# Side-chain recognition in a minibinder against MutT

The target was the 8-oxo-dGTP pyrophosphatase MutT (NUDIX family) from Rhodobacterales.

Target sequence: MSLIKMKHPAFRLEGSRKRDVRTQFGALCFRVNEGRTQVLLITSRTSKRWIIPKGWPMARMTPAEAAATEAFEEGGVEGKTYNICLGLYSYTKLMGAREEDLPCAVSVFPVKVQKVHKDWPEAKERKRRWFTIKKAASLVREPELRKIIKNFDASLLKG

Starting binder sequence: RRRRGGGDDELEEELTYLLWYDIMDVYRDLFNIADENKNASKKTKKKLQKDLRKKFKKIAKKYPSVMDENREGFNITLKRFLMRLQ

Computed backbone of the complex, before any changes:
């Protein structure tokens, strides 16, 4: 199977082996105000921790486009997407009773926010807030996500 | 995605889609490889980094027509993946 045009079932795993990693795409939503970079965090549904928007692969979307879709649905923001992966972080997803927790890997893509909606699909379920780079890094719990946020340099992104 | 341009636009979008999903396939495997080798020797980790560079090179060869527009992101992504293996 060396065809360029392949279906992508590898990102839609049915049943996981114990060490299989589920892939998600996350959005580092940012804006630059007077030389200062801010990033958007949202609260998780269950534990109410500060996280970035993230979700599963979407058919016929690049990973960056899927991340941007989650930014809108979870955080109510839209903007320019970039096909640049800023890094990867992991978290453990609870799979329900009697199943082992599943590690998930989140590949992070930048979204330069151009519009902030007052109402959005998950507005009743999520809080959102803009933070400086330093504050956002201190609020997220995943070590690799902290590094991604701390090392983010918006001046390297055109547009 | 909303735009329906000529055939070249649709092909370029499809090739960009395939490029980035091939890269993400490597990412998915990297999580396990890094975990399995977290205590490996420096020599072993350097070999894994060499193998990763080779995988990226093969991916770039599959999608030459879209590499110019994706080269910066491709290179930054590779650098981040290599750091995962340190």

All structures and binding outcomes were predicted by computation, and none was measured.

## 1. Tyr27Trp/Phe31Ile

In the binder's first helix, Tyr27 hydrogen-bonded to the backbone of target Leu88, while Phe31 lay against target Val21, Ser90, Pro103 and Ala105. Evaluation of Tyr27Trp/Phe31Ile predicted a looser binder than the starting design, which remained the incumbent. No reliable pose emerged. The larger indole may have fitted poorly, or branched isoleucine may have covered less surface than the phenyl ring.

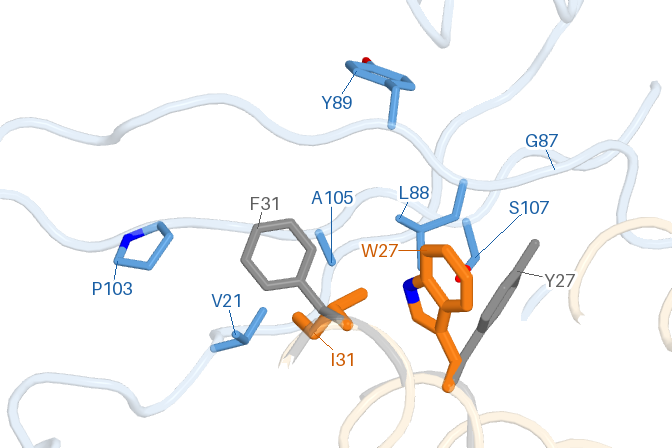
Tyr27Trp/Phe31Ile laid onto the earlier pose, with old side chains gray, new ones orange and target residues, including Val21, Leu88 and Ala105, blue. In every panel, a dashed line is a polar contact in that particular model; the text follows the consensus of the predictions, so the two can differ.

## 2. Trp20Met/Thr77Met

Binder Trp20 covered target Pro63, Asn83 and Phe109, and Thr77, in the binder's third helix, hydrogen-bonded to the backbone of target Cys85. The double-methionine candidate was modelled as a worse binder than the incumbent. Its placement was uncertain, but methionine offers neither a broad ring nor a hydroxyl, and either loss could have mattered.

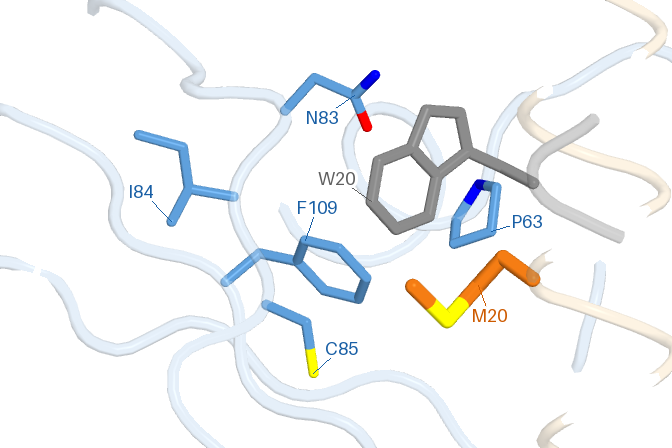
Trp20Met beside target Pro63, Asn83 and Phe109.

## 3. Asn70His/Thr77Phe

In the third helix, binder Asn70 only grazed target Asn83, whereas Thr77 both touched and bonded to target Cys85. The predicted interface for Asn70His/Thr77Phe was likely worse than the incumbent's. The candidate could not be placed reliably. Exchanging threonine's hydroxyl for a bulky ring plausibly cost the backbone bond, although the histidine may have contributed.

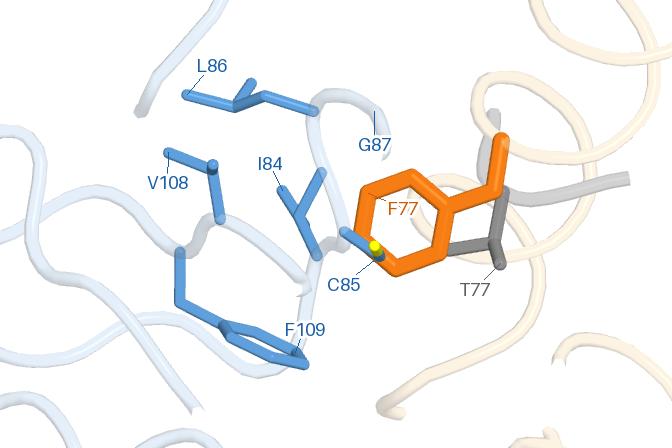
Thr77Phe superimposed on the earlier pose, near target Ile84, Cys85 and Leu86.

## 4. Trp20Tyr/Arg28Val

Binder Trp20 rested on the patch around target Pro63 and Phe109, while Arg28 brushed target Phe11, Val21 and Thr23. With Trp20Tyr/Arg28Val included, the binder was expected to underperform the incumbent. Its contacts were unresolved. Tyrosine may have been too small to replace the indole, or valine, a poor helix former, may have unsettled the first helix.

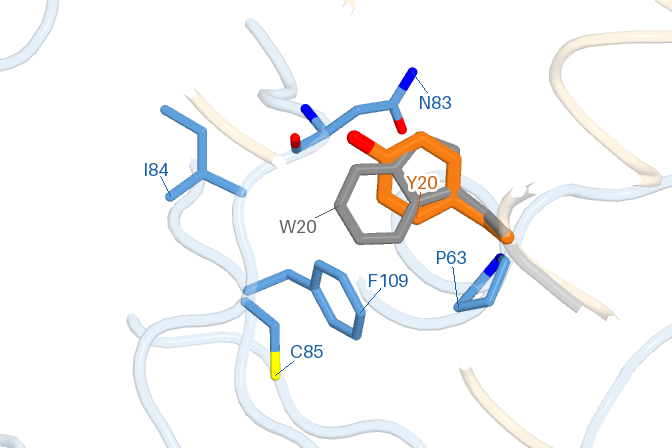
Trp20Tyr overlaid on the earlier pose, facing target Pro63, Asn83 and Phe109.

## 5. Tyr27Arg/Phe31Met

Binder Tyr27 lay against target Leu88 and Ser107, and Phe31 against the largely nonpolar patch bearing target Val21 and Ala105. Tyr27Arg/Phe31Met weakened predicted binding. No dependable complex was obtained. Flexible chains had replaced two rings, and methionine perhaps failed to reproduce phenylalanine's flat packing face, though the effects could not be separated.

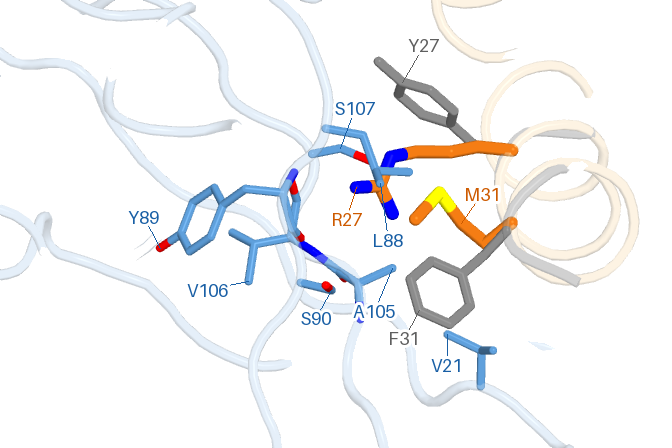
Tyr27Arg/Phe31Met on the earlier pose, with target Val21, Leu88, Ser90 and Ser107.

## 6. Tyr17Glu/Met24Lys

In the first helix, binder Tyr17 touched target His8, Arg60, Met61 and Thr62, and Met24 sat among target Phe11, Phe25, Pro63 and Phe109. When Tyr17Glu/Met24Lys was evaluated, computed binding was looser than the incumbent's. The pose was undetermined. Placing lysine's charge in so hydrophobic a site seemed the likelier penalty, without excluding one from glutamate.

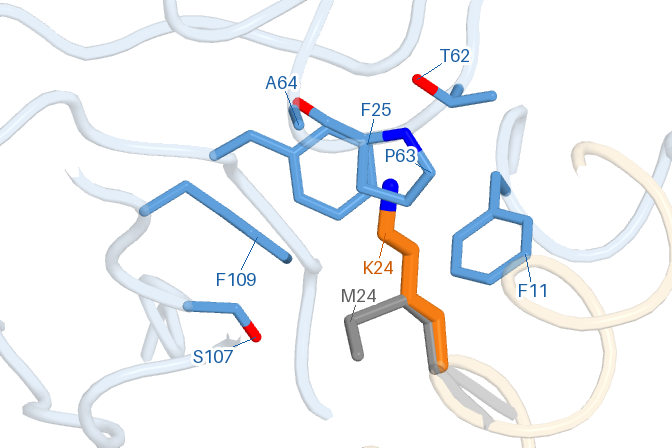
Met24Lys laid onto the earlier pose, among target Phe11, Phe25, Pro63 and Phe109.

## 7. Asp25Ile/Thr77Met

Binder Asp25 scarcely reached target Phe11, while Thr77 held the backbone of target Cys85. Against MutT, the Asp25Ile/Thr77Met candidate was a worse predicted binder than the incumbent. It gave no trustworthy geometry. Losing Thr77 had again accompanied a decline, with a different partner edit, suggesting that its small, hydrogen-bonding side chain mattered.

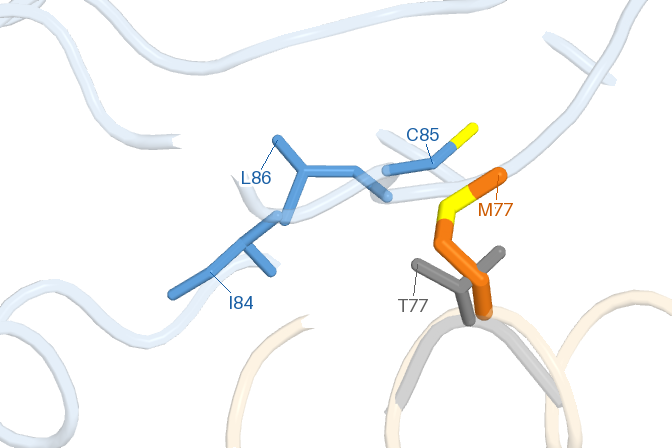
Thr77Met on the earlier pose, alongside target Ile84, Cys85 and Leu86.

## 8. Tyr27Asp/Phe31Ile

Binder Tyr27 and Phe31, a helical turn apart, met the target strand carrying Leu88 and Ser90. The computed interface for Tyr27Asp/Phe31Ile was likely poorer than the incumbent's. New contacts could not be assigned. Aromatic, basic and acidic replacements at position 27 had fared alike, pointing tentatively to the shared loss of Phe31.

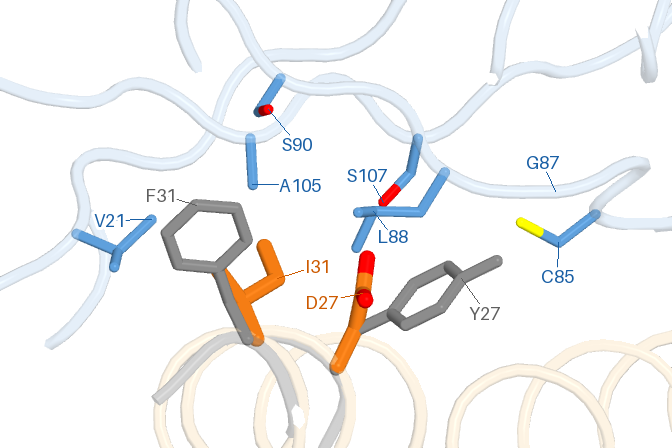
Tyr27Asp/Phe31Ile overlaid on the earlier pose, near target Val21, Leu88 and Ser90.

## 9. Tyr17His/Gly73Met

Binder Tyr17 leaned on the target loop from Arg60 to Thr62, and Gly73, in the third helix, skimmed target Asn83 and Ile84. Carrying Tyr17His/Gly73Met, the binder was expected to fall short of the incumbent. No clear binding mode appeared. Methionine may have crowded a close approach permitted by glycine, while histidine's share remained unknown.

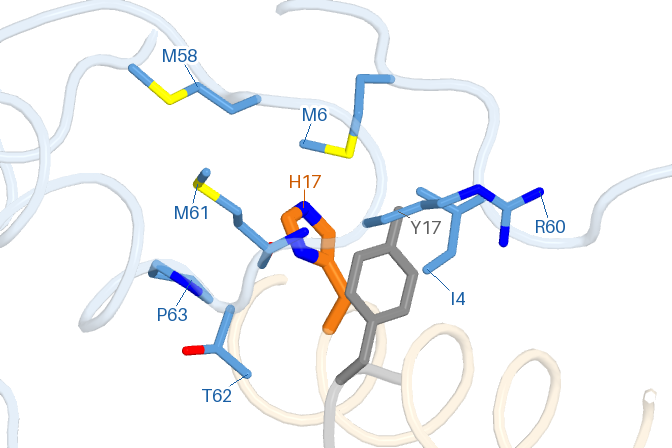
Tyr17His beside target Arg60, Met61 and Thr62.

## 10. Tyr17Met/Arg84His

Binder Tyr17 touched target His8 and the Arg60 loop, while Arg84, in the binder's third helix, formed a salt bridge with target Glu144. Tyr17Met/Arg84His greatly strengthened predicted binding, and this candidate became the incumbent.

Met17 kept the loop contacts but left target His8. His84 made no steady contact, and binder Tyr21 lost target Thr62. These losses did not explain the gain. A flexible chain may have suited the loop better than a ring, but neither edit was tested alone.

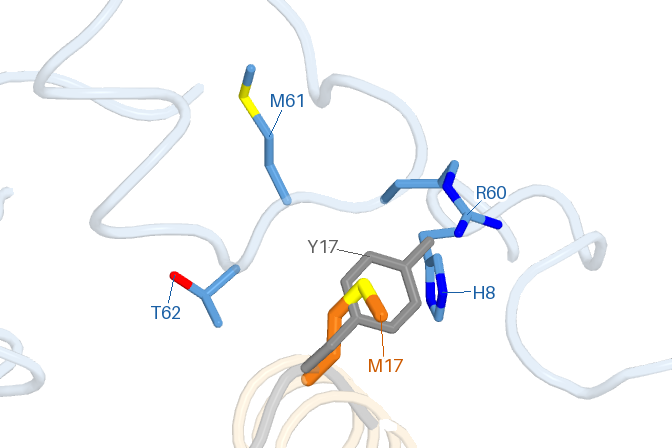
Tyr17Met with target His8, Arg60, Met61 and Thr62.

## 11. Asn32Val/Asp35Ala

In the first helix, binder Asn32 lightly touched target Leu13 and Val21, and Asp35 had no lasting target contact. Evaluation of Asn32Val/Asp35Ala predicted a tighter binder than the incumbent, and both edits were carried forward.

Neither new residue engaged the target steadily, and binder Arg80 lost its hydrogen bond to the backbone of target Leu86. The contacts offered no explanation, though alanine's preference for helices might have helped.

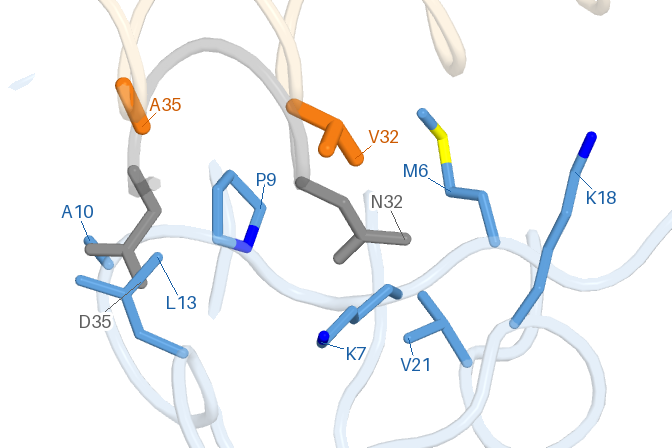
Asn32Val/Asp35Ala with target Leu13, Lys18 and Val21.

## 12. Arg28Lys/Phe81Tyr

In the new incumbent, Arg28 just reached target Thr23, and Phe81, in the third helix, rested on target Cys85. The Arg28Lys/Phe81Tyr candidate was modelled as a worse binder. Lys28 bonded to the backbone of target Phe11 and touched target Val21, while Tyr81 retained target Cys85. The added contacts did not account for the decline; partly burying tyrosine's hydroxyl was one possible cost.

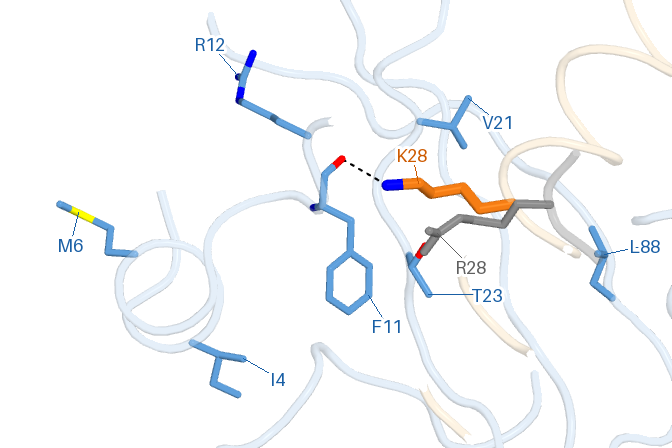
Arg28Lys near target Phe11, Val21 and Thr23.

## 13. Gly73Ser/Ile76Leu

Binder Gly73 passed close to target Asn83 and Ile84, and binder Ile76 pressed against the latter. The predicted interface for Gly73Ser/Ile76Leu was likely far worse than the incumbent's. Ser73 met target Asn83 and Leu76 kept target Ile84, but the pose shifted and binder Met24 lost target Phe25. Added bulk or altered branching may have displaced the binder from that hydrophobic site.

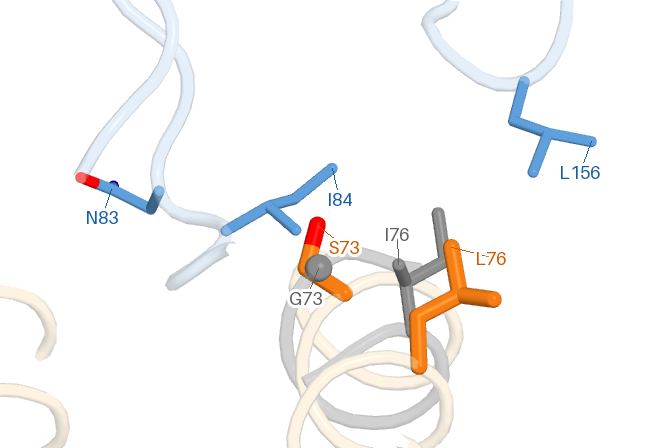
Gly73Ser/Ile76Leu with target Asn83, Ile84 and Leu156.

## 14. Thr16Ser/Asp29Tyr

In the first helix, binder Thr16 grazed target Thr62 and Asn83, while Asp29 formed a salt bridge with target Lys18. With Thr16Ser/Asp29Tyr included, the binder was expected to underperform the incumbent by a wide margin. Ser16 only brushed target Thr62, and Tyr29 hardly reached target Phe11, which binder Val32 now touched. The lost charge pair was a plausible, though not isolated, cause.

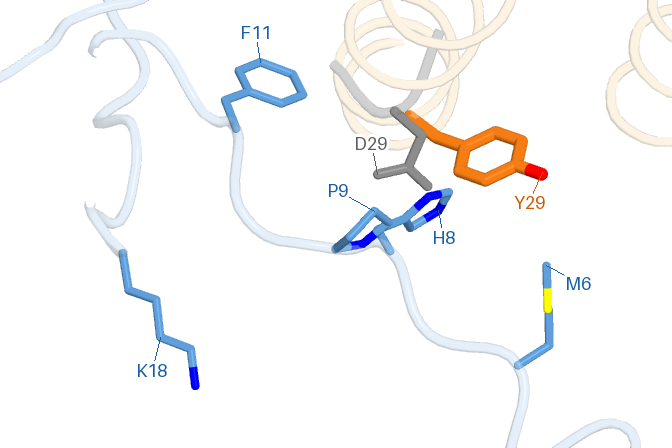
Asp29Tyr near target Phe11 and Lys18.

## 15. Arg28Asn/Gly73Phe

Binder Arg28 made marginal contact with target Thr23, as Gly73 did with target Asn83 and Ile84. Arg28Asn/Gly73Phe sharply weakened predicted binding. No pose could be trusted. Like methionine and serine, phenylalanine may have found too little room at position 73, although shortening Arg28 could also have hurt.

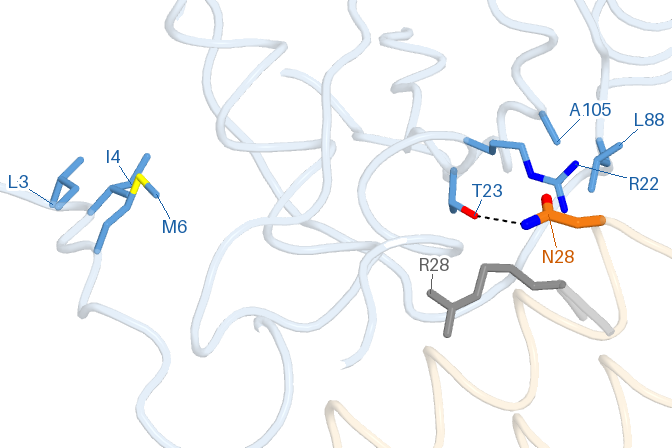
Arg28Asn with target Arg22, Thr23 and Leu88.

## 16. Met17Gln/Arg80Ser

Binder Met17 lay along target Arg60, Met61 and Thr62, and Arg80, in the third helix, leaned on target Leu86. When evaluated, Met17Gln/Arg80Ser was predicted to bind about as tightly as the incumbent, which was retained. In a shifted pose, Gln17 kept the loop contacts and bonded to the backbone of target Arg60, whereas Ser80 only skimmed target Cys85 and Leu86. A gain and a loss may have cancelled.

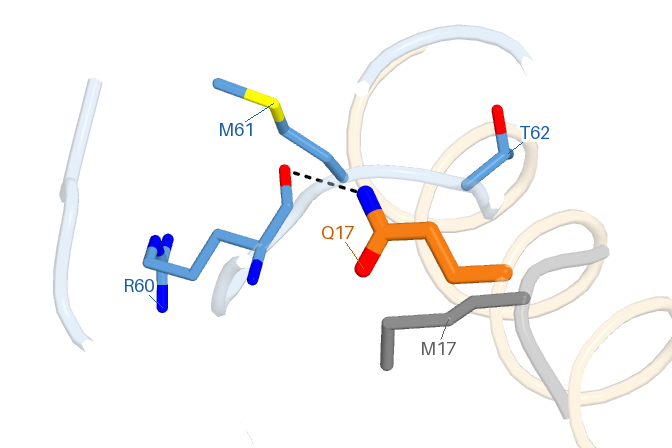
Met17Gln beside target Arg60, Met61 and Thr62.

## 17. Met24Ser/Arg28Leu

Binder Met24 nestled among target Phe25, Pro63, Cys85 and Phe109, while Arg28 brushed target Thr23. The Met24Ser/Arg28Leu candidate was computed to be a far worse binder than the incumbent. Ser24 scarcely reached the hydrophobic site. Leu28 met target Phe11 and Leu88, and binder Arg80 regained its backbone bond to target Leu86, but these gains apparently could not repay the lost methionine packing.

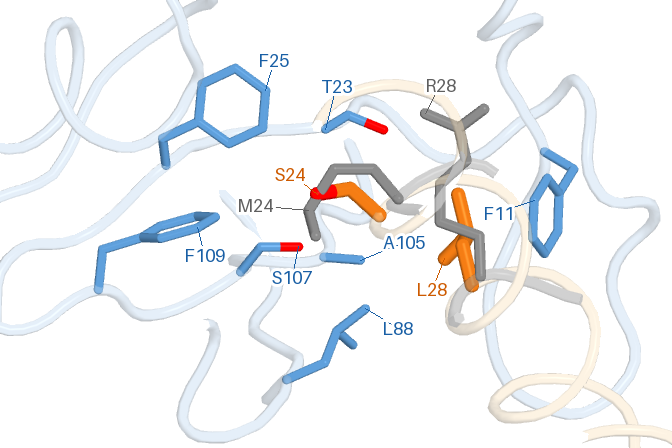
Met24Ser/Arg28Leu among target Phe11, Phe25, Leu88 and Phe109.

## 18. Met17Arg/Tyr27Gly

Binder Met17 followed the target's Arg60 loop, while Tyr27 touched target Cys85, Gly87 and Leu88 and bonded to the Leu88 backbone. The predicted interface for Met17Arg/Tyr27Gly was likely far better than the incumbent's, and both edits were kept.

Arg17 preserved the loop contacts, and Gly27 merely grazed target Leu88. Elsewhere in the binder, Met24 gained target Ser107, Phe31 gained target Tyr89, and Arg80 bonded to the backbone of target Leu86. Removing the ring may have let neighbouring side chains settle closer, although arginine's contribution could not be separated.

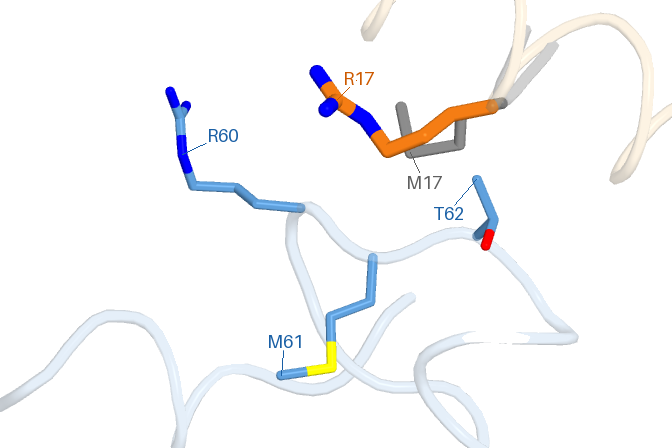
Met17Arg alongside target Arg60, Met61 and Thr62.

## What the target asked of a binder

The best candidate carried Tyr17Arg/Tyr27Gly/Asn32Val/Asp35Ala/Arg84His. It had a confidently modelled interface and was predicted to bind far better than the start.

Final binder sequence: RRRRGGGDDELEEELTRLLWYDIMDVGRDLFVIAAENKNASKKTKKKLQKDLRKKFKKIAKKYPSVMDENREGFNITLKRFLMHLQ

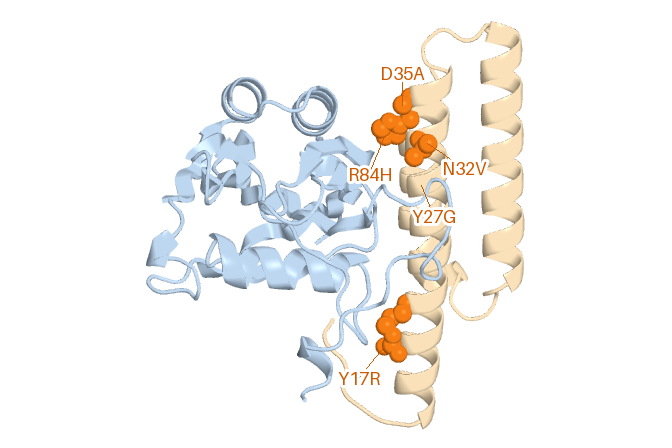
The final complex, with the target pale blue, the binder pale orange and side chains differing from the start as orange spheres.

The predictions favored a hydrophobic face on the binder's first helix, with aromatic Trp20 and Tyr21 and nonpolar Met24 covering target Phe25, Pro63 and Phe109. Further along, Arg28 bonded to the backbone of target Val21, and the Phe31 ring lay on target Leu88, Tyr89 and Ser90. Long, flexible side chains at position 17 appeared to suit the target's Arg60 loop.

On the third helix, they favored hydrogen bonds to the target backbone, from Thr77 to target Cys85, Arg80 to target Leu86, and His84 to target Leu88, flanked by the binder's nonpolar Ile76 and Phe81. Neither the binder's Tyr27 ring nor its Arg84 salt bridge was required.

The predictions disfavored charged or small polar residues at binder position 24, added bulk at 73, and replacement of Trp20, Arg28, Phe31, Thr77 or the salt-bridging Asp29. Because every candidate carried two edits, each preference remained an inference.